Designing a minibinder against a Clostridioides protein

The target is a prolyl-tRNA synthetase associated domain-containing protein from an unclassified Clostridioides, possibly a single domain of it. Its site is built largely from loops, with help from strands and helices, and mixes charged and hydrophobic side chains. The binder has 75 residues. All structures and binding effects here are computed estimates that await experimental confirmation.

Target sequence: MFFVSDIYKEAPIKFDTPLQKEVYKILQNLSIEFERVDTDEAITMEDCVQIDKKLDMKMVKTLFLCNRQKTAFYLFIMPGDKPFKSANFSNALGVSRVSFAPAELMETMLGTKIGAATIFSAILDNDNIIQVVFDKDVVNEEWYGCSDGTTTSYMKIKTTQVIHDFLPFVCHTPSIIEL

Starting binder: MRRLSEEENERRRLKVLKEIFEEILEEAEEKGMSDEEIEELGAELAFNWAPSIYDKVMRYATQEGLVKFFEMVSQ

Computed backbone of the complex, before any changes:
Amino acid sequence: MFFVSDIYKEAPIKFDTPLQKEVYKILQNLSIEFERVDTDEAITMEDCVQIDKKLDMKMVKTLFLCNRQKTAFYLFIMPGDKPFKSANFSNALGVSRVSFAPAELMETMLGTKIGAATIFSAILDNDNIIQVVFDKDVVNEEWYGCSDGTTTSYMKIKTTQVIHDFLPFVCHTPSIIEL
Amino acid sequence: MRRLSEEENERRRLKVLKEIFEEILEEAEEKGMSDEEIEELGAELAFNWAPSIYDKVMRYATQEGLVKFFEMVSQ
């Protein structure tokens, strides 16, 4: 049976990645409260539903996209239950056709495991080469549910603090699109 | 409580991979899709259904790759 822990309000005792460690340092520094769970690796849609039920939130889907020339990169955050179509994204943002970034770039640029793309990867983007983009429906949710950069730890935080506290701290001004 | 073993996780990943590639194969045969179209569909299915296996999906998301995948799993 897919494991989901009790809810914790403090950081993990041990960290699997350097990014995961920085996430919790920064959340504490900014006084951003969170609820989190440890899980088995979330592989199926039912696994994600179980996490959402435990934390009482809707987990976002975070996609790492780029143009054909790999000169522009986007971290697109959308509702987890909404299907993604790259043409719709490109049209709404008014940019050249995008595709999913290669798996190698996801690991090296985002500092995450495959499948664990997260807004927190903006911590590592010191040159601001990644444009953060929100689906409007995400902005309209009170709670923001996401990975901490791993496939086995998930959290809930206030959407307003992601947008107004975290993103300014890492110097990333988001675009908002409607799909 | 009891955590899933790596062996159980591999069985779960393989099941999802098979489901994704069955969906791709069905649509590719119906529409006569190019390798580029197969790759794009594979990426979309992976990120909509099982992002953690995206790299495994993309390894086989071509016409030749689909054949190799199903030959491998049928052994």

Initially, the binder's N-terminal loop and first helix lie along target residues T39 to D47, its second helix meets target R97 and F100, and its third reaches target M106, I114 and G115. Each mutant is made from, and compared with, the best binder so far, called the template.

1. In terms of binding, is D to E at position 55 an improvement or a regression? Prediction: A regression. In the binder's third helix, either acid rests against target I114. The longer side chain finds no new partner, and the contacts do not explain the loss. The starting binder remains the template.

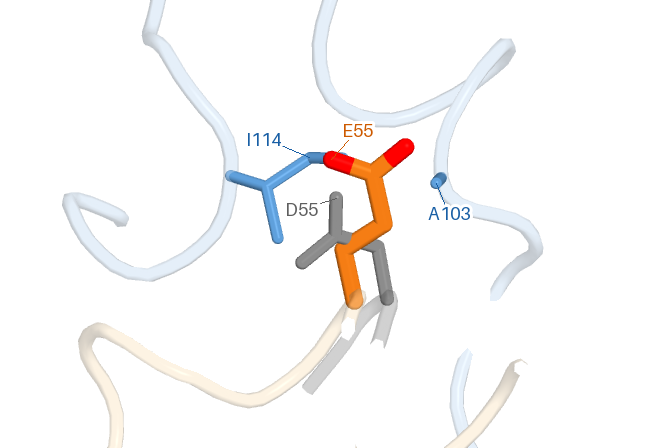
D to E at position 55 near target A103 and I114, with the old side chain gray, the new one orange and target residues blue. Each close-up shows one of several predicted models, with close polar atoms joined by dashes; the description keeps to bonds found in a majority of the models.

2. Would A to S at position 50, with Y to F at position 54, make binding weaker or stronger? Prediction: Stronger, most likely. Binder A50, in a loop, only grazes target I43, whereas serine, with its added hydroxyl, hydrogen-bonds to the backbone of target A42 and I43. In the third helix, binder Y54 bonds to the backbone of target A101 and touches A103 and M106; the less polar phenylalanine instead settles against target K61, L63 and F100 as the pose shifts. Either change or both could be responsible, and both enter the template.

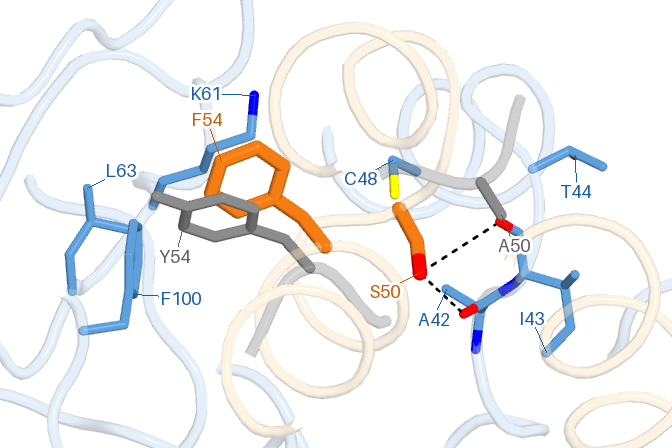
A to S at position 50 and Y to F at position 54, with the old binder overlaid on the new pose, near target A42, I43, K61, L63 and F100.

3. Does N to M at position 9 damage the interface? Prediction: Yes, binding likely suffers greatly. Binder N9, in the first helix, hydrogen-bonds to the backbone of target E41. Methionine touches target E41 and I43 but loses that bond, suggesting that extra hydrophobic contact is a poor substitute. The template keeps N9.

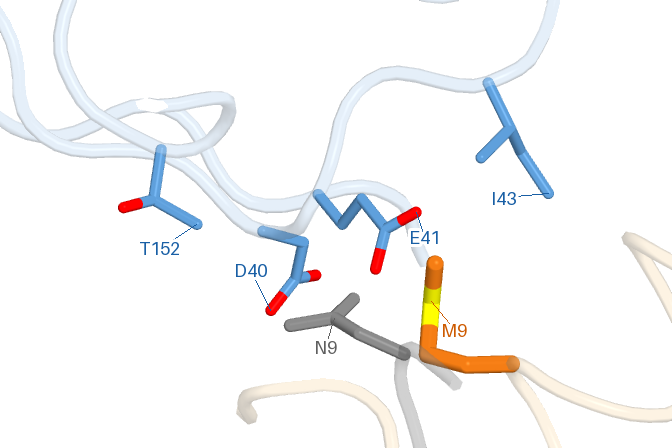
N to M at position 9, beside target D40, E41 and I43.

4. Is E to D at position 39, with Y to T at position 60, an improvement or a regression? Prediction: A large regression. Binder E39, in the second helix, brushes target S86, S99 and F100, while binder Y60, in the third, leans on target I114. Neither shorter replacement keeps a lasting contact, and the pose shifts. Lost reach is a plausible cause, though the blame cannot be divided. Both changes are dropped.

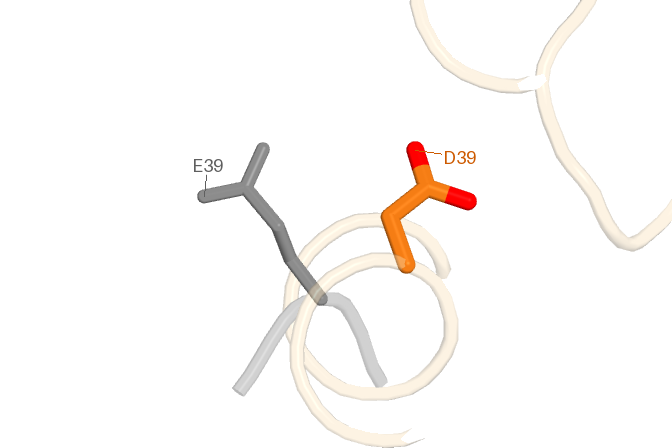
E to D at position 39, with the old binder overlaid on the new pose and no target residue close enough to draw.

5. Would R to E at position 3 weaken or strengthen binding? Prediction: Weaken it greatly, most likely. Binder R3, in the N-terminal loop, lies against target F3 and bonds to the backbone of target T39. Glutamate keeps the F3 contact and bonds through its own backbone to target D40, but the T39 bond disappears and the binder moves. An acid may be unwelcome near target D38 and D40. The template is unchanged.

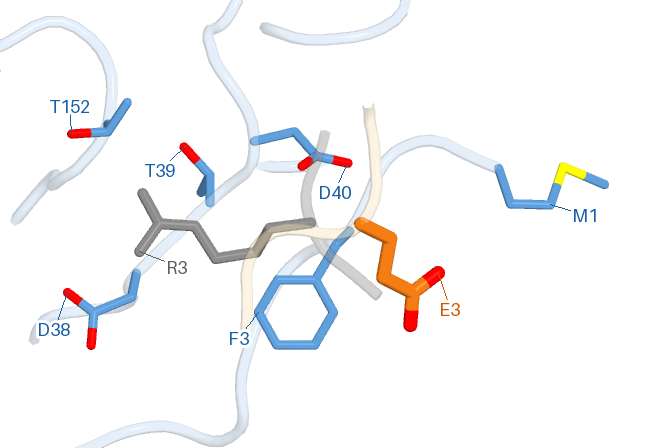
R to E at position 3, near target F3, D38, T39 and D40.

6. Does R to L at position 12 harm the interface? Prediction: Yes, binding likely suffers. Both side chains reach target I43 from the first helix, but only arginine forms a salt bridge with target D47. Losing that charge pair probably explains the decline, and binder R12 stays.

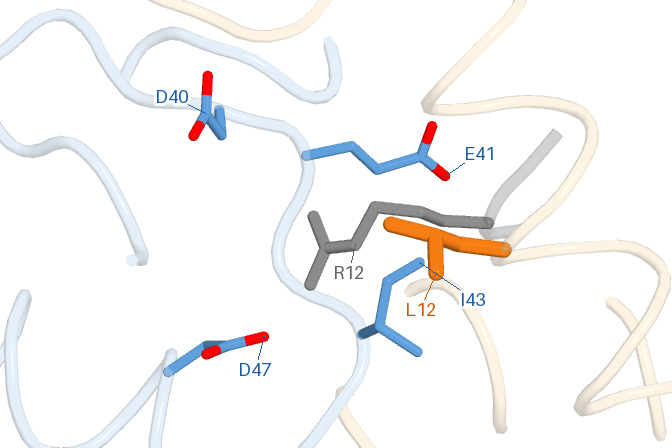
R to L at position 12, near target I43 and D47.

7. Does R to E at position 3, with E to Q at position 39, improve on the template or fall behind it? Prediction: It falls behind. Binder position 3 again loses its bond to target T39, while binder Q39 touches target F100 and hydrogen-bonds to its backbone. The setback is smaller than with the position 3 change alone, so glutamine may partly compensate. Neither change is kept.

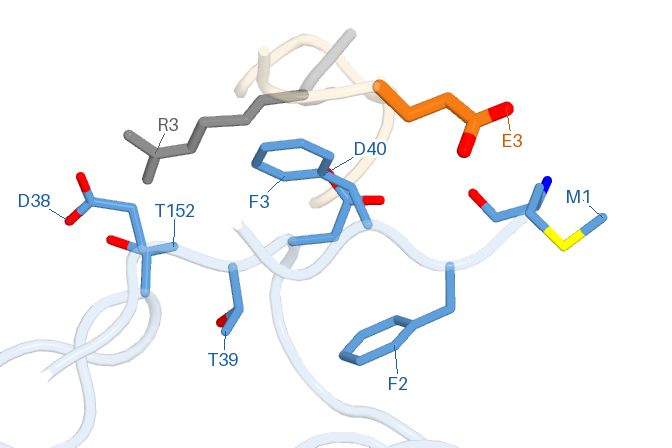
R to E at position 3, among target F2, F3, D38, T39 and D40.

8. Would the mutant with N to K at position 9 bind more weakly or more strongly? Prediction: Far more weakly, most likely. Despite its complementary charge, lysine only skims target D40, E41 and I43. The bond to the target E41 backbone is lost, as with methionine, which again points to its importance. Binder R3 also loses its bond to target T39, and the template stands.

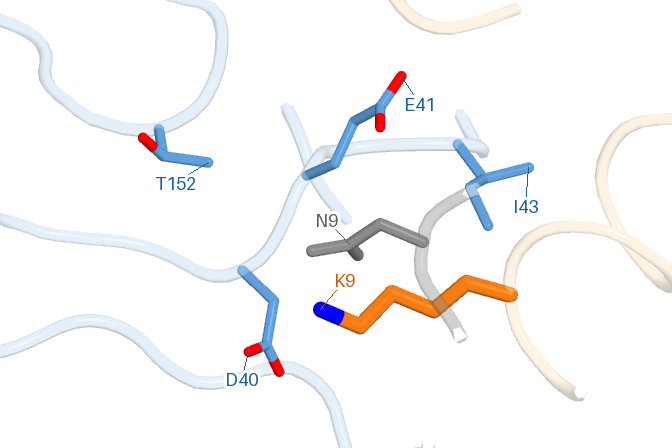
N to K at position 9, beside target D40, E41 and I43.

9. Does D to F at position 55 damage the interface? Prediction: Yes, binding likely suffers badly. In the current pose, binder D55 hydrogen-bonds to the backbone of target G115. Phenylalanine contacts target M106, G115 and A117, but its ring cannot make that bond, and binder R59 loses its bond to target A101. This target loop seems to prefer a polar partner. The change is discarded.

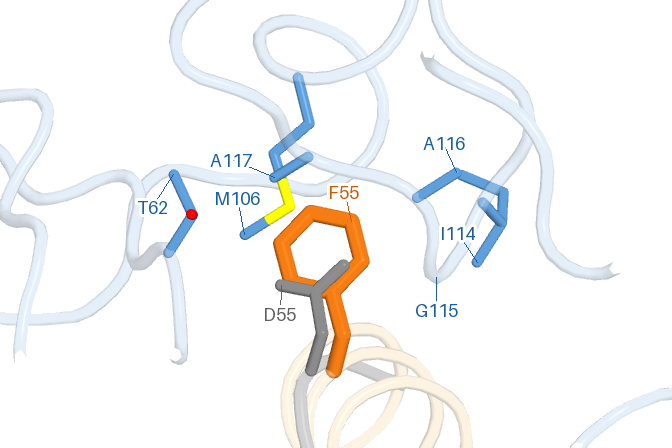
D to F at position 55, near target M106, G115 and A117.

10. Is N to V at position 48 an improvement or a regression? Prediction: A large regression. Binder N48 sits in a loop and scarcely meets target M45; valine has no stable contact, and the pose shifts. So little direct contact does not explain the result, though a branched side chain might distort the loop. The template retains N48.

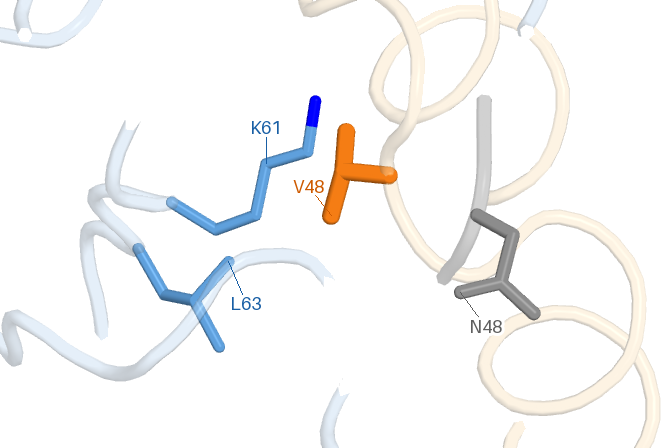
N to V at position 48, with the old binder overlaid on the new pose, near target K61 and L63.

11. Would S to L at position 52 make binding weaker or stronger? Prediction: Stronger, most likely. Binder S52, in the third helix, bonds to the backbone of target G115. Leucine gives this up and nestles against target E41 and T151, where its larger nonpolar surface apparently outweighs the lost bond. This mutant becomes the template.

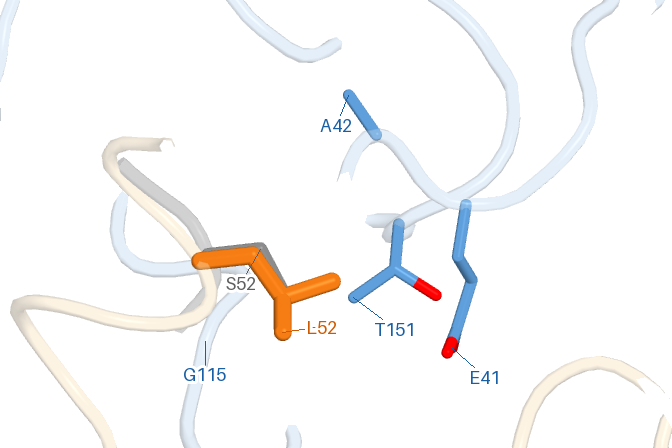
S to L at position 52, near target E41, G115 and T151.

12. Does I to W at position 53 hurt the interface? Prediction: Yes, binding likely suffers severely. Binder I53, in the third helix, makes a hydrophobic contact with target I43. With tryptophan, the complex cannot be modelled reliably, so its contacts are unknown. The ring may simply be too bulky. The template keeps I53.

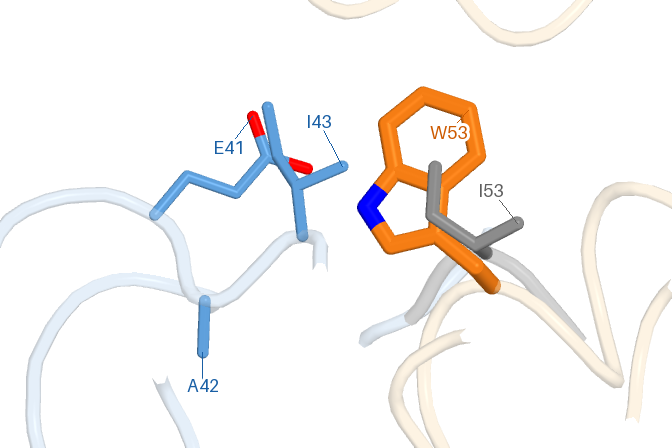
I to W at position 53, near target E41, A42 and I43.

13. Is D to E at position 55, with R to H at position 59, an improvement or a regression? Prediction: An improvement. Where aspartate bonds only to target G115, the longer glutamate bonds along the backbone of G115, A116 and A117. Further along the third helix, histidine gives up arginine's hold on target F64 but keeps F100, M106, I114 and the A101 backbone bond. Glutamate fared worse in the first mutant, so the altered pose or the accompanying histidine may matter. Both changes join the template, with neither credited alone.

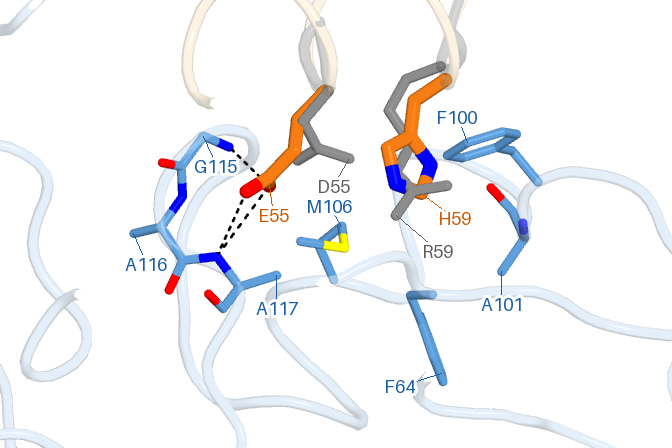
D to E at position 55 and R to H at position 59, near target F64, F100, A101 and G115 to A117.

14. Would N to D at position 9, with E to Q at position 55, weaken or strengthen binding? Prediction: Probably neither; it is roughly equal. Binder D9 keeps the bond to the target E41 backbone, although its charge sits near acidic D40 and E41. Binder Q55 preserves the bonds to target G115, A116 and A117. Hydrogen bonding seems to matter more than charge here, unless opposing effects cancel. The template is unchanged.

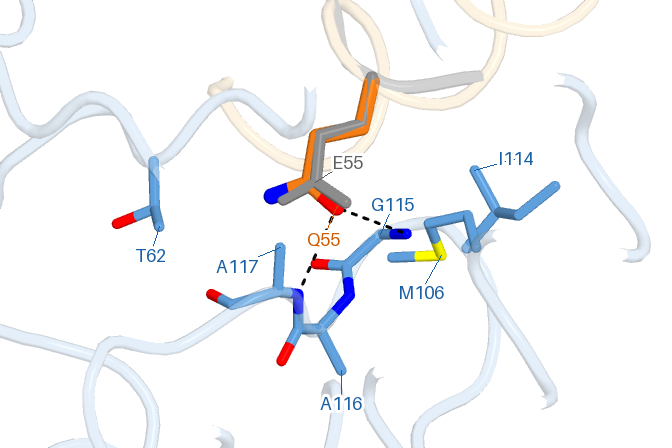
E to Q at position 55, beside target G115, A116 and A117.

15. Does E to F at position 39, with P to E at position 51, damage the interface? Prediction: Yes, binding likely suffers. Phenylalanine trades a hydrogen bond to target S86 for packing against F84, S86, S99 and F100. Binder P51, in the third helix, touches target M59 and K61; glutamate leaves M59 and bonds to the target T62 backbone. Binder E55 also loses its bond to target A116, so the new contacts may come at the expense of existing ones. Neither change is adopted.

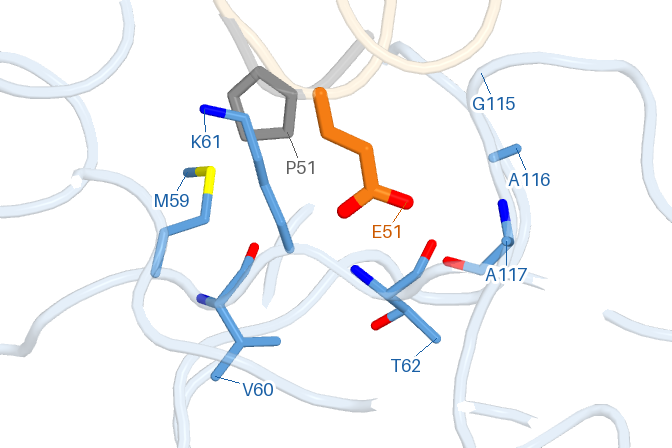
P to E at position 51, near target M59, K61 and T62.

16. Is R to M at position 13, with H to Y at position 59, an improvement or a regression? Prediction: A regression. In the first helix, methionine exchanges a salt bridge with target E41 for contact with I43. Tyrosine keeps histidine's packing partners but bonds to the backbone of target F64 instead of A101. Either exchange could be costly, and the template stays.

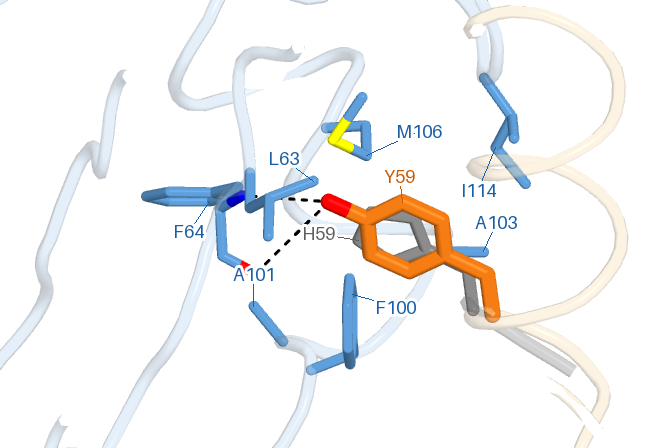
H to Y at position 59, near target F64, F100, A101, M106 and I114.

The best design overall is mutant 13, predicted to bind far better than the start, with a confidently modelled interface. It carries A to S at position 50, S to L at 52, Y to F at 54, D to E at 55 and R to H at 59.

Final binder: MRRLSEEENERRRLKVLKEIFEEILEEAEEKGMSDEEIEELGAELAFNWSPLIFEKVMHYATQEGLVKFFEMVSQ

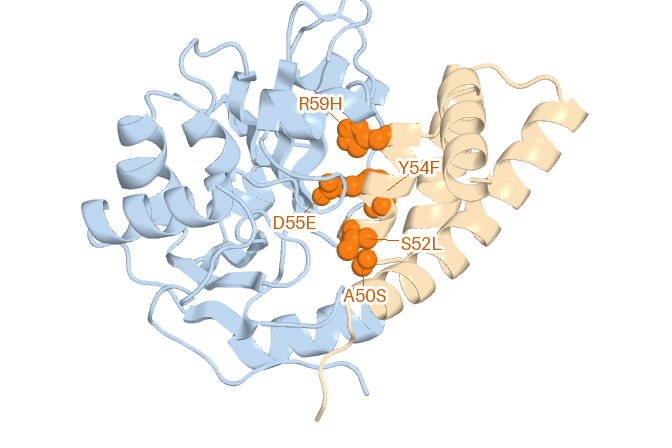
The whole final complex, with the target pale blue, the binder pale orange and side chains that differ from the start as orange spheres.

The predictions favor a binder that hydrogen-bonds to the backbone of this target's loops. That means asparagine or perhaps aspartate at position 9 for target E41, serine at 50 for target A42 and I43, and, in the final setting, glutamate or glutamine at 55 for target G115 to A117. They also favor arginines at binder positions 3, 12 and 13, along the target's acidic stretch from D38 to D47.

For packing, the favored binder places leucine at 52 against target E41 and T151, isoleucine at 53 against target I43, phenylalanine at 54 against target K61 and L63, and histidine at 59 and tyrosine at 60 around target I114. Support for positions 13, 50, 54, 59 and 60 comes only from paired changes. The predictions discourage trading the backbone bonds at binder positions 9 and 55 for hydrophobic bulk, and they disfavor an acid at 3, lysine at 9, leucine at 12, valine at 48 and tryptophan at 53.